User: The target is the MSP domain of Caenorhabditis elegans uncharacterized protein D2007.2: GVTVIPRVARFSIEGGLSTHTLMNHSDNRIAVKITCSDNNMYRVTPVYATVEPGQSLPLHIARITSDLIKRDRLCVNILEADGNKEAREIFKKNANTRAPASINMALEA

The starting antibody Fv is: VH: QVQLVQSGAEVKKPGASVKVSCKASGYTFTDYGLNWMRQAPGQGLEWMGWISPNSRYAKYADKFQGRVTFTLDTSISTAYMELSRLRSDDTAVYYCARQVKNNLVIDYWGQGTLVTVSS VL: DVVMTQSPLSLPVTLGQPASISCRSSQSNKVLLSLKPYHWYLQKPGQSPQLLIYKVSNRASGVPDRFSGSGSGTDFTLKISRVEAEDVGVYYCMQNLLPPRTFGQGTKLEIK

Folding the sequences together gives this model.
């Protein structure tokens, strides 16, 4: 399967960066798309990527300085990637035909 | 309408302290952060730090750490900045300014308080 | 600390003509830059600063549409399509992503 470690990103009111690793333990190439519950407070990189079998992908999450304390989430959406197509293309072409698997990550401040 | 009204000008000797007040009106005081900036005569703007009236969390710029304190009296919607061990290069206009909670934008500024440090 | 570098520092302009002010950030982290933490302020003579543009390109309430902001990454620009007498003052760019929050040196706009 696919794992993300750590699954929780913790930030102070000052904000900053949090680094995570997505690992593809499956036998298949995957495409990922990462979405966030608050795109004004957080940014993630990459938003789209492909990950070969047995390989990993670093995820970087930034939070702005804010005294607004609430819980948020990133959703890591996963589809099998066929051929050498780019992740953005895979998600666009399959938007209405394949439900992606998902991993939720907690964003806590 | 949003207003931040600061206390009047002060003249101080080196080694003294100053406490500048900033009274907010026209909005819910605890919903917005407050920043303090200063501007030496003929110079640019310098950020000193900020405080959250809701959480009381304060962050001070490293340059002022140990010499500056931000406090609040929420019953009268007033913030205070106290700067100690004053030196002549602390002569400046000091500003309080409101921070929008969702995007960190500083949108309304007080009128400024001139603090002059001279022997 | 993030350094904000403005150009030009002095900007004499004829009334009715366009003006352009540039700002560069020393921040290199692409994830942080994607938050667009850059804003523009005008300090008119004898007054406090006032917000003009926030998050690179959004005009603050009450700011005339002759003011516009643009840019990406570390480089961004404030433009005034037709300078009016009331636009005189010092313009500051500012970043507010992480402490310390920092300002550019200021650009003094004057009518020549």
């Amino acid at each position: 399967g696919v794992t993300v470690i750590p699954r929780v990103a913790r930030f102070s009111i000052e904000g900053g960066l949090s680094t995570h690793t997505l690992m593809n333990h499956s036998d298949n190439r995957i495409a990922v798309k990462i979405t966030c519950s608050d795109n004004n407070m957080y940014r993630v990189t990459p938003v789209y990527a492909t990950v070969e079998p047995g390989q990993s992908l670093p995820l970087h999450i930034a939070r702005i300085t804010s005294d607004l304390i609430k819980r948020d989430r990133l959703c890591v959406n996963i589809l099998e990637a066929d051929g050498n197509k780019e992740a953005r293309e895979i998600f666009k072409k399959n938007a209405n035909t394949r439900a992606p698997a998902s991993i939720n990550m907690a964003l806590e401040a | 309408q949003v207003q931040l009204v600061q206390s009047g000008a002060e003249v101080k000797k080196p080694g003294a302290s100053v406490k500048v007040s900033c009274k907010a009106s026209g909005y819910t005081f605890t919903d917005y952060g407050l920043n303090w900036m200063r501007q030496a005569p003929g110079q640019g703007l310098e950020w000193m730090g900020w405080i959250s009236p809701n959480s009381r969390y304060a962050k001070y710029a490293d340059k002022f750490q140990g010499r500056v304190t931000f406090t609040l009296d929420t019953s009268i919607s007033t913030a205070y900045m106290e700067l100690s061990r004053l030196r002549s290069d602390d002569t400046a206009v000091y500003y309080c300014a409101r921070q929008v909670k969702n995007n960190l934008v500083i949108d309304y500024w007080g009128q400024g308080t001139l603090v002059t440090v001279s022997s | 600390d993030v350094v904000m570098t403005q150009s030009p520092l002095s900007l004499p302009v004829t009334l009715g003509q366009p003006a352009s002010i540039s700002c560069r950030s020393s921040q290199s982290n692409k994830v942080l830059l994607s938050l667009k933490p850059y804003h523009w302020y005008l300090q008119k003579p004898g007054q406090s600063p006032q917000l003009l543009i926030y998050k690179v390109s959004n005009r603050a309430s009450g700011v005339p549409d002759r003011f516009s902001g643009s840019g990406s990454g570390t480089d961004f620009t404030l433009k005034i399509s037709r300078v009016e007498a009331e636009d005189v003052g010092v313009y500051y760019c500012m970043q507010n992503l992480l402490p310390p929050r920092t300002f550019g040196q200021g650009t003094k706009l004057e009518i020549k």

All structures and binding outcomes here are computed, not measured.

What happens with aspartate in place of L:Ser34 and glutamine in place of L:Leu98? Each chain is numbered sequentially, with H: for heavy, L: for light and no prefix for the target.

Model: The pair is expected to make little difference, so the start remains the running best. These light-chain substitutions add charge to CDR-L1 and polarity to CDR-L3, but neither design can be placed reliably on the target.

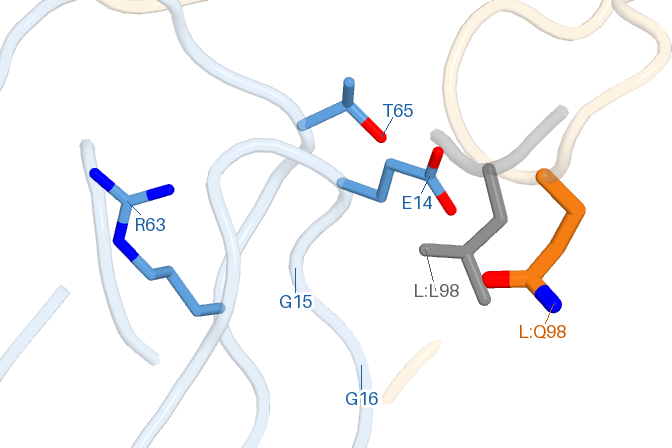
Glutamine in place of L:Leu98 near Glu14, Gly15 and Gly16, with the old side chain gray, the new one orange and target residues blue. Each close-up shows one of several predicted models, with close polar atoms joined by dashes; the text follows the consensus of the predictions, so the two can differ.

User: What about lysine in place of H:Tyr57 and arginine in place of H:Lys101?

Model: This is expected to hurt, and the start stays. CDR-H2 trades an aromatic ring for a positive charge, while CDR-H3 keeps its charge. With no dependable pose, contacts cannot explain the decline.

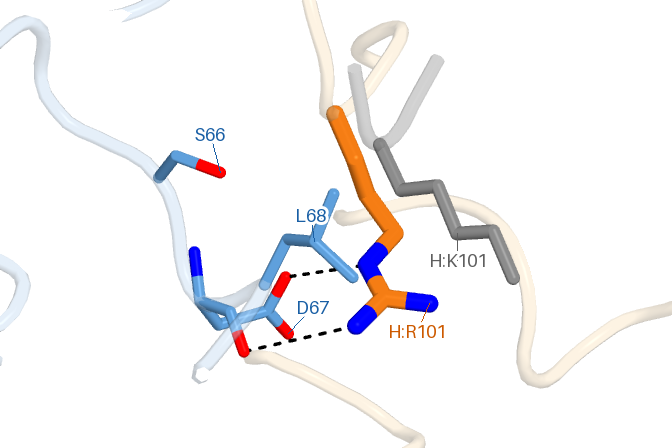
Arginine in place of H:Lys101, near Ser66, Asp67 and Leu68.

User: And lysine in place of H:Trp50, with tyrosine in place of L:Leu98?

Model: That variant is also expected to hurt and is set aside. CDR-H2 loses a large ring and CDR-L3 gains one, but how either loop meets the target remains uncertain.

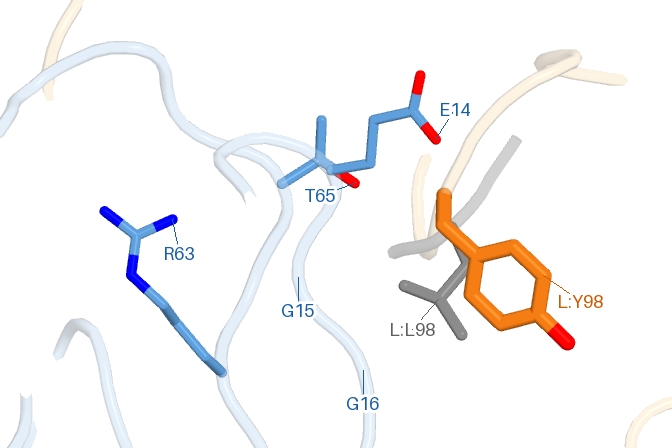
Tyrosine in place of L:Leu98, near Glu14, Gly15 and Gly16.

User: How about arginine in place of H:Lys101 and phenylalanine in place of L:Arg101?

Model: Together they are expected to help, and this becomes the running best. A credible pose emerges, with L:Phe101 in CDR-L3 resting against Thr65 and H:Arg101 grazing Asp67 and Leu68. A neutral ring may suit threonine's methyl group better than a charged side chain does, although neither substitution is tested alone.

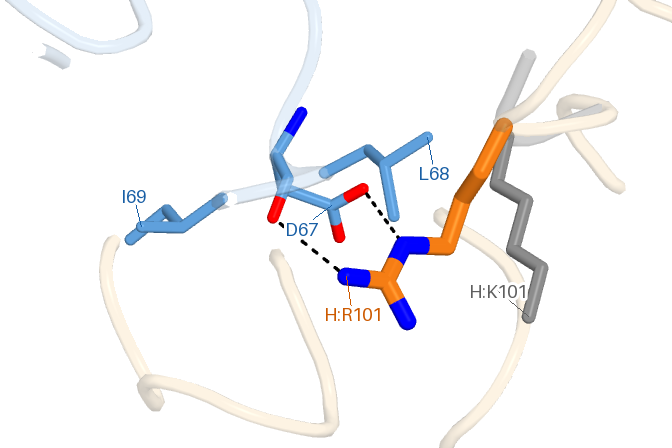
Arginine in place of H:Lys101, near Asp67, Leu68 and Ile69.

User: What comes of arginine in place of H:Lys59 and methionine in place of H:Arg101?

Model: They are expected to hurt, so neither is kept. In the running best, H:Lys59 in CDR-H2 forms a salt bridge with Glu14, and H:Arg101 lies near Asp67. The variant has no reliable pose. Reshaping one positive group and removing another may spoil the match to these acidic residues.

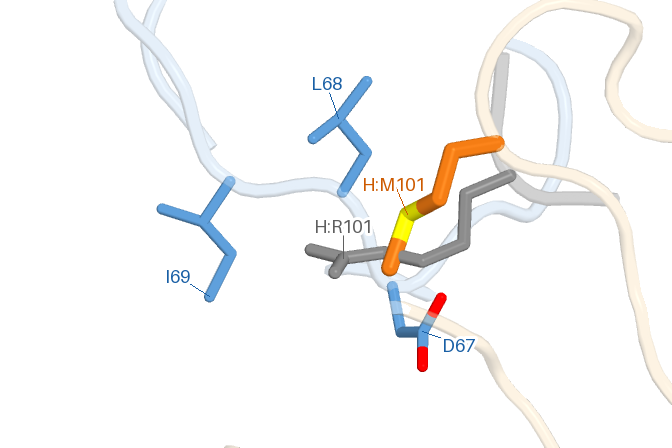
Methionine in place of H:Arg101, near Asp67, Leu68 and Ile69.

User: What about lysine in place of H:Arg101 and serine in place of L:Leu35?

Model: This combination is expected to hurt and is dropped. L:Leu35 in CDR-L1 nestles against Tyr42, Arg43, Ala62 and Ile64, a patch that small, polar serine probably cannot cover. The pose becomes uncertain, however, and the return to lysine may contribute.

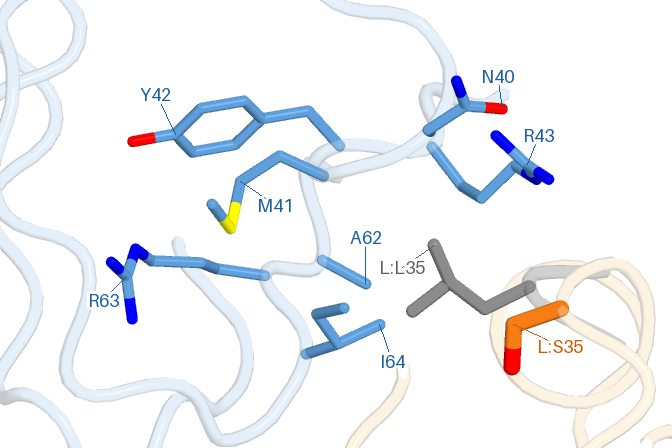
Serine in place of L:Leu35, near Tyr42, Arg43, Ala62 and Ile64.

User: And arginine in place of H:Trp50, with isoleucine in place of L:Val31?

Model: The running best stays, as these are expected to hurt. H:Trp50 lies against Ile13, Thr65 and Asp67, while L:Val31 in CDR-L1 meets the strand residues Leu17, His60 and Ala62. The variant cannot be placed with confidence, perhaps because arginine lacks tryptophan's broad face or isoleucine crowds the strands.

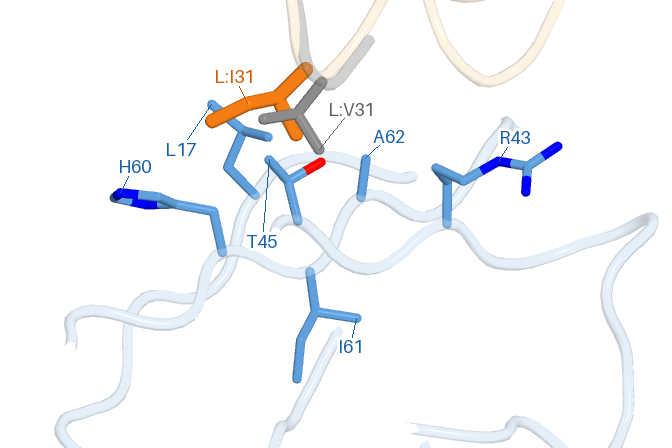
Isoleucine in place of L:Val31, near Leu17, His60 and Ala62.

User: How do phenylalanine in place of H:Ser55 and methionine in place of H:Tyr57 fare?

Model: Little change is expected, and neither carries forward. Beforehand, these CDR-H2 residues both reach Ile13, the serine only lightly, and the tyrosine also hydrogen-bonds to Glu14. Afterward the pose is unclear, so the contacts do not explain the similar ranking.

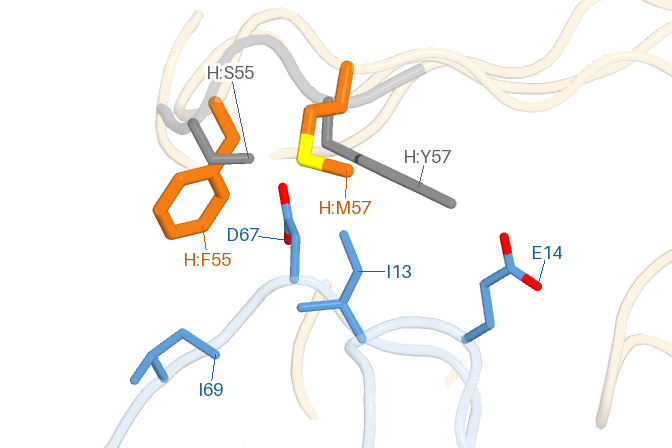
Phenylalanine in place of H:Ser55 and methionine in place of H:Tyr57, near Ile13, Glu14, Asp67 and Ile69.

User: What about histidine in place of H:Trp50 and asparagine in place of L:Leu97?

Model: The pair is expected to hurt and is discarded. L:Leu97 in CDR-L3 leans on Ile64 and hydrogen-bonds through its backbone to Thr65, which H:Trp50 also contacts. Both replacements offer less nonpolar surface, possibly explaining why no convincing pose remains.

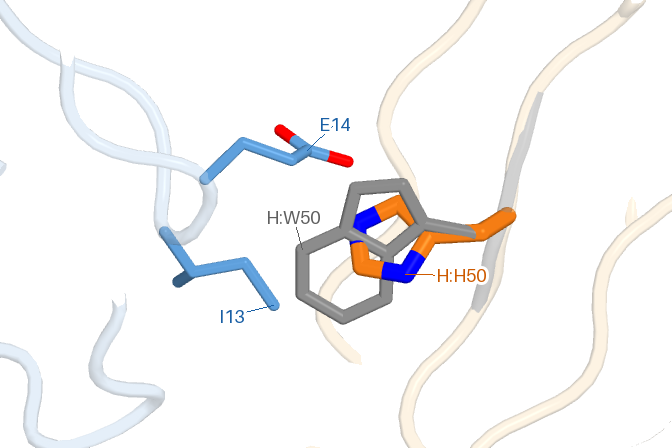
Histidine in place of H:Trp50, near Ile13 and Glu14, with the old binder overlaid on the new pose.

User: And histidine in place of H:Lys59, with valine in place of H:Arg101?

Model: These too are expected to hurt, leaving the running best unchanged. Mostly neutral histidine is unlikely to reproduce lysine's salt bridge to Glu14, and valine removes the charge near Asp67. That reading is tentative because the new pose is unreliable.

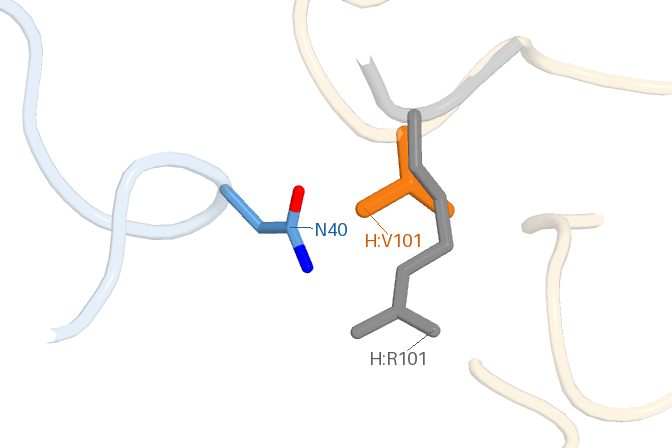
Valine in place of H:Arg101, near Asn40, with the old binder overlaid on the new pose.

User: What happens with leucine in place of H:Arg101 and tyrosine in place of L:Leu97?

Model: This variant is expected to hurt and is not kept. Its placement is uncertain. Tyrosine may be too bulky for leucine's spot beside Ile64 and Thr65, and losing the positive charge near Asp67 could also matter.

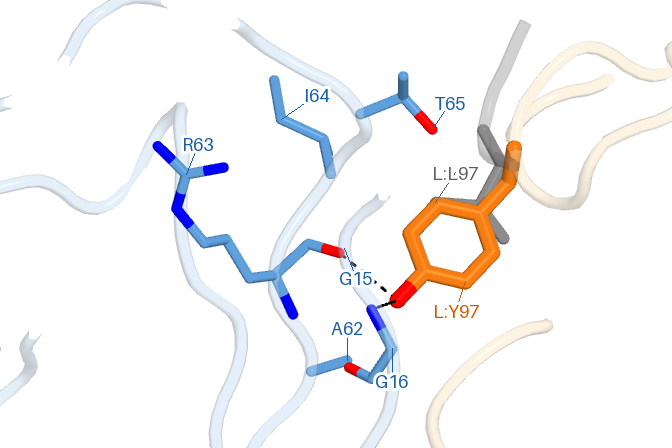
Tyrosine in place of L:Leu97, near Arg63, Ile64 and Thr65.

User: How about leucine in place of L:Pro37 and isoleucine in place of L:Leu97?

Model: The two are expected to help and enter the running best. In CDR-L1, proline has no consistent target contact, whereas L:Leu37 reaches Ile64. L:Ile97 only brushes Ile64 and Thr65, without the earlier backbone hydrogen bonds. Elsewhere, the H:Arg101 backbone gains a hydrogen bond to Ser66, and L:Val31 trades Leu17 for Val44. New hydrophobic contact at Ile64 may outweigh the losses, but the credit belongs to the pair.

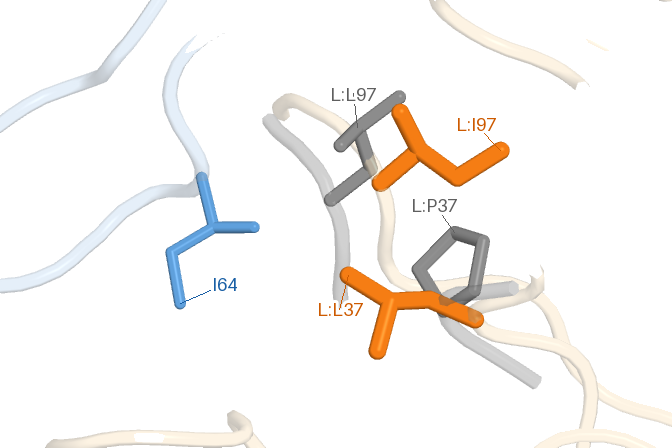
Leucine in place of L:Pro37 and isoleucine in place of L:Leu97, beside Ile64.

User: What about alanine in place of H:Asn54 and glycine in place of H:Leu104?

Model: This is expected to help greatly, giving a new running best. H:Ala54 in CDR-H2 skims Asp67, as asparagine does. In CDR-H3, leucine presses against Ile64 and Thr65, while glycine only grazes Ile64. Meanwhile, H:Gln99 gains a hydrogen bond to the Thr65 backbone, H:Asn103 meets Asn40, and L:Leu35 picks up contact with Tyr42. Less bulk and more flexibility may let neighboring residues settle closer, though the substitutions' separate effects are unknown.

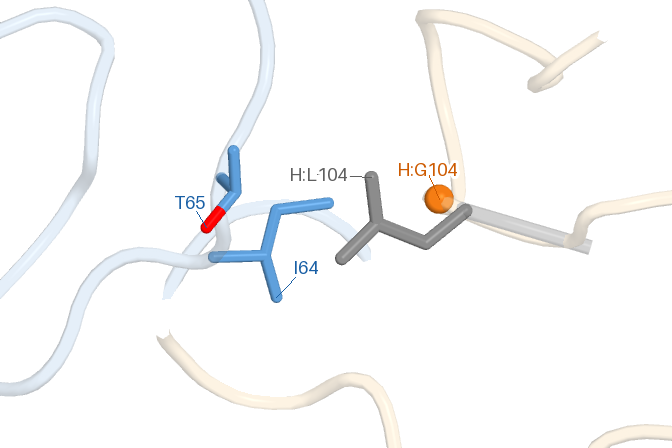
Glycine in place of H:Leu104, beside Ile64 and Thr65.

User: And lysine in place of H:Tyr57, with threonine in place of H:Asn102?

Model: The expected effect is about neutral, so the running best stands. Lysine keeps the Ile13 contact but loses tyrosine's packing and hydrogen bond with Glu14, and H:Trp50 loses Ser66. In CDR-H3, threonine makes the same faint contacts as asparagine with Asn40, Met41, Ile64 and Leu68. The tyrosine seems dispensable in this combination.

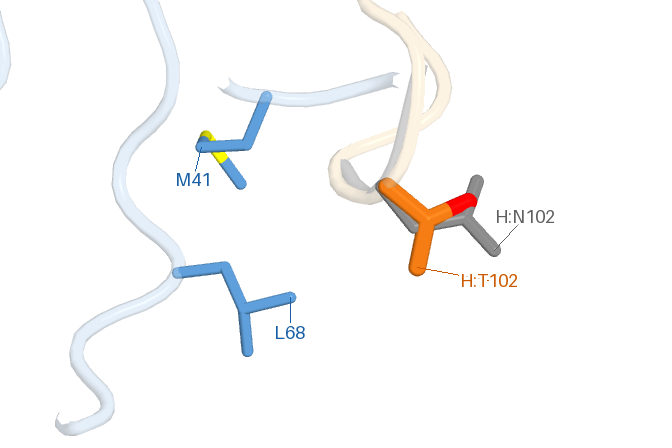
Threonine in place of H:Asn102, near Met41 and Leu68.

User: What if lysine in place of H:Tyr57 comes with glutamate in place of L:Ser34?

Model: That pairing is expected to hurt and is left out. Lysine again retains only Ile13. Glutamate forms a salt bridge with Arg43, but the hydrogen bond from the L:Ser34 backbone to that residue disappears. L:Ile97 gains a backbone hydrogen bond with Thr65. Comparison with the previous variant casts suspicion on glutamate without isolating it, and shows that a new salt bridge guarantees no improvement.

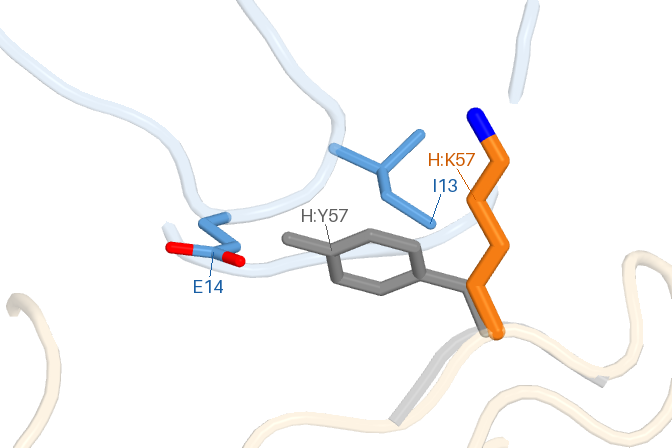
Lysine in place of H:Tyr57, near Ile13 and Glu14.

User: How do glutamine in place of H:Trp50 and tryptophan in place of L:Leu35 fare?

Model: They are expected to hurt badly, and neither is kept. No trustworthy pose survives. Glutamine removes the ring covering Ile13, Thr65, Ser66 and Asp67, while tryptophan may overfill leucine's place among Tyr42, Arg43, Ala62 and Ile64. Either or both could be responsible.

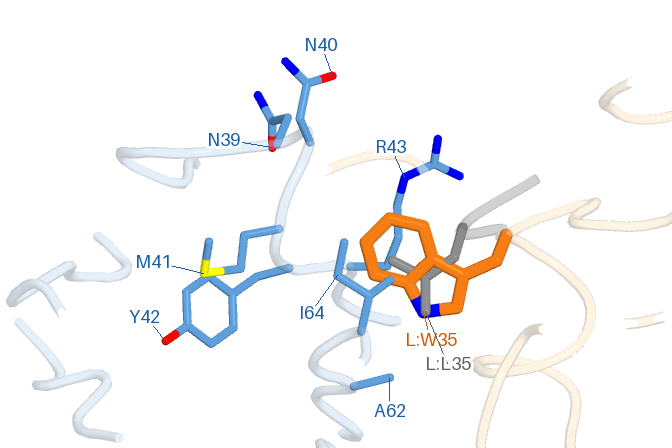
Tryptophan in place of L:Leu35, near Tyr42, Arg43, Ala62 and Ile64.

User: What about tyrosine in place of H:Pro53 and glutamine in place of L:Leu98?

Model: This is expected to hurt slightly, so the running best holds. In CDR-H2, proline's faint contact with Asp67 gives way to backbone hydrogen bonds from H:Tyr53 and H:Ala54, but H:Trp50 loses that residue. Glutamine only skims Gly15, Gly16 and nearby residues, where leucine sits snugly on both glycines. L:Val31 exchanges Arg43 and Val44 for Leu17, and L:Leu35 adds Arg63. The lost packing may narrowly outweigh the gains.

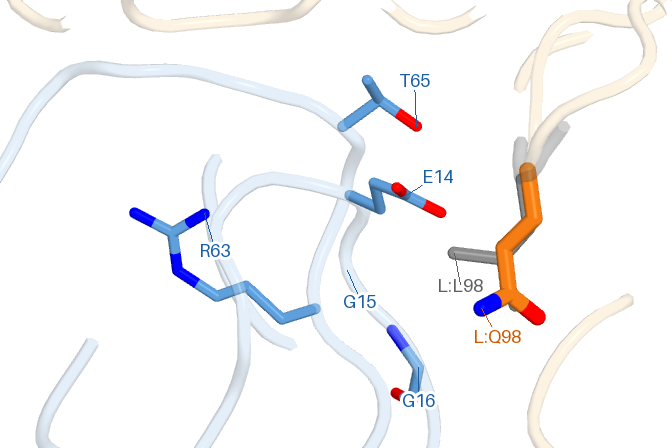
Glutamine in place of L:Leu98, near Glu14, Gly15, Gly16 and Thr65.

User: Which design ranks highest, and what does this target want from a binder?

Model: The thirteenth variant leads, with predicted binding far better than the start's. It carries H:Ala54, H:Arg101, H:Gly104, L:Leu37, L:Ile97 and L:Phe101: VH: QVQLVQSGAEVKKPGASVKVSCKASGYTFTDYGLNWMRQAPGQGLEWMGWISPASRYAKYADKFQGRVTFTLDTSISTAYMELSRLRSDDTAVYYCARQVRNNGVIDYWGQGTLVTVSS VL: DVVMTQSPLSLPVTLGQPASISCRSSQSNKVLLSLKLYHWYLQKPGQSPQLLIYKVSNRASGVPDRFSGSGSGTDFTLKISRVEAEDVGVYYCMQNILPPFTFGQGTKLEIK

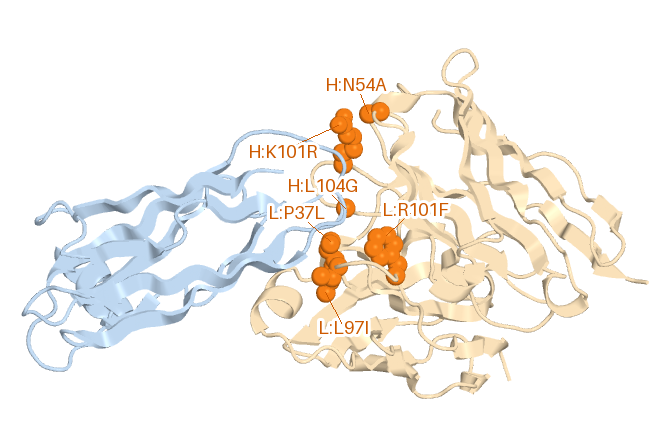
The final complex, with the target pale blue, the binder pale orange and side chains that differ from the start as orange spheres.

The predictions favor nonpolar coverage of the target loop around Ile64 and Thr65, using aromatic rings at H:Trp50 and L:Phe101 and medium aliphatic side chains at L:Leu35 and L:Leu37. L:Val31 and L:Leu32 extend that coverage onto the strands, and L:Leu98 covers Gly15 and Gly16.

They also favor positive charges facing the acidic residues, pairing H:Lys59 with Glu14 and H:Arg101 with Asp67. Hydrogen bonds complete the modelled interface, including H:Ser52 to Asp67, H:Gln99 to the Thr65 backbone, the L:Ser34 backbone to Arg43 and L:Lys55 to Asn40. Small residues at H:Ala54 and H:Gly104 are favored together.

Because the substitutions come in pairs, warnings about single positions remain inferences. Still, the predictions argue against polar replacements for H:Trp50, much smaller or larger residues at L:Leu35, removing the charge of H:Arg101, and giving up packing merely to add polar contacts.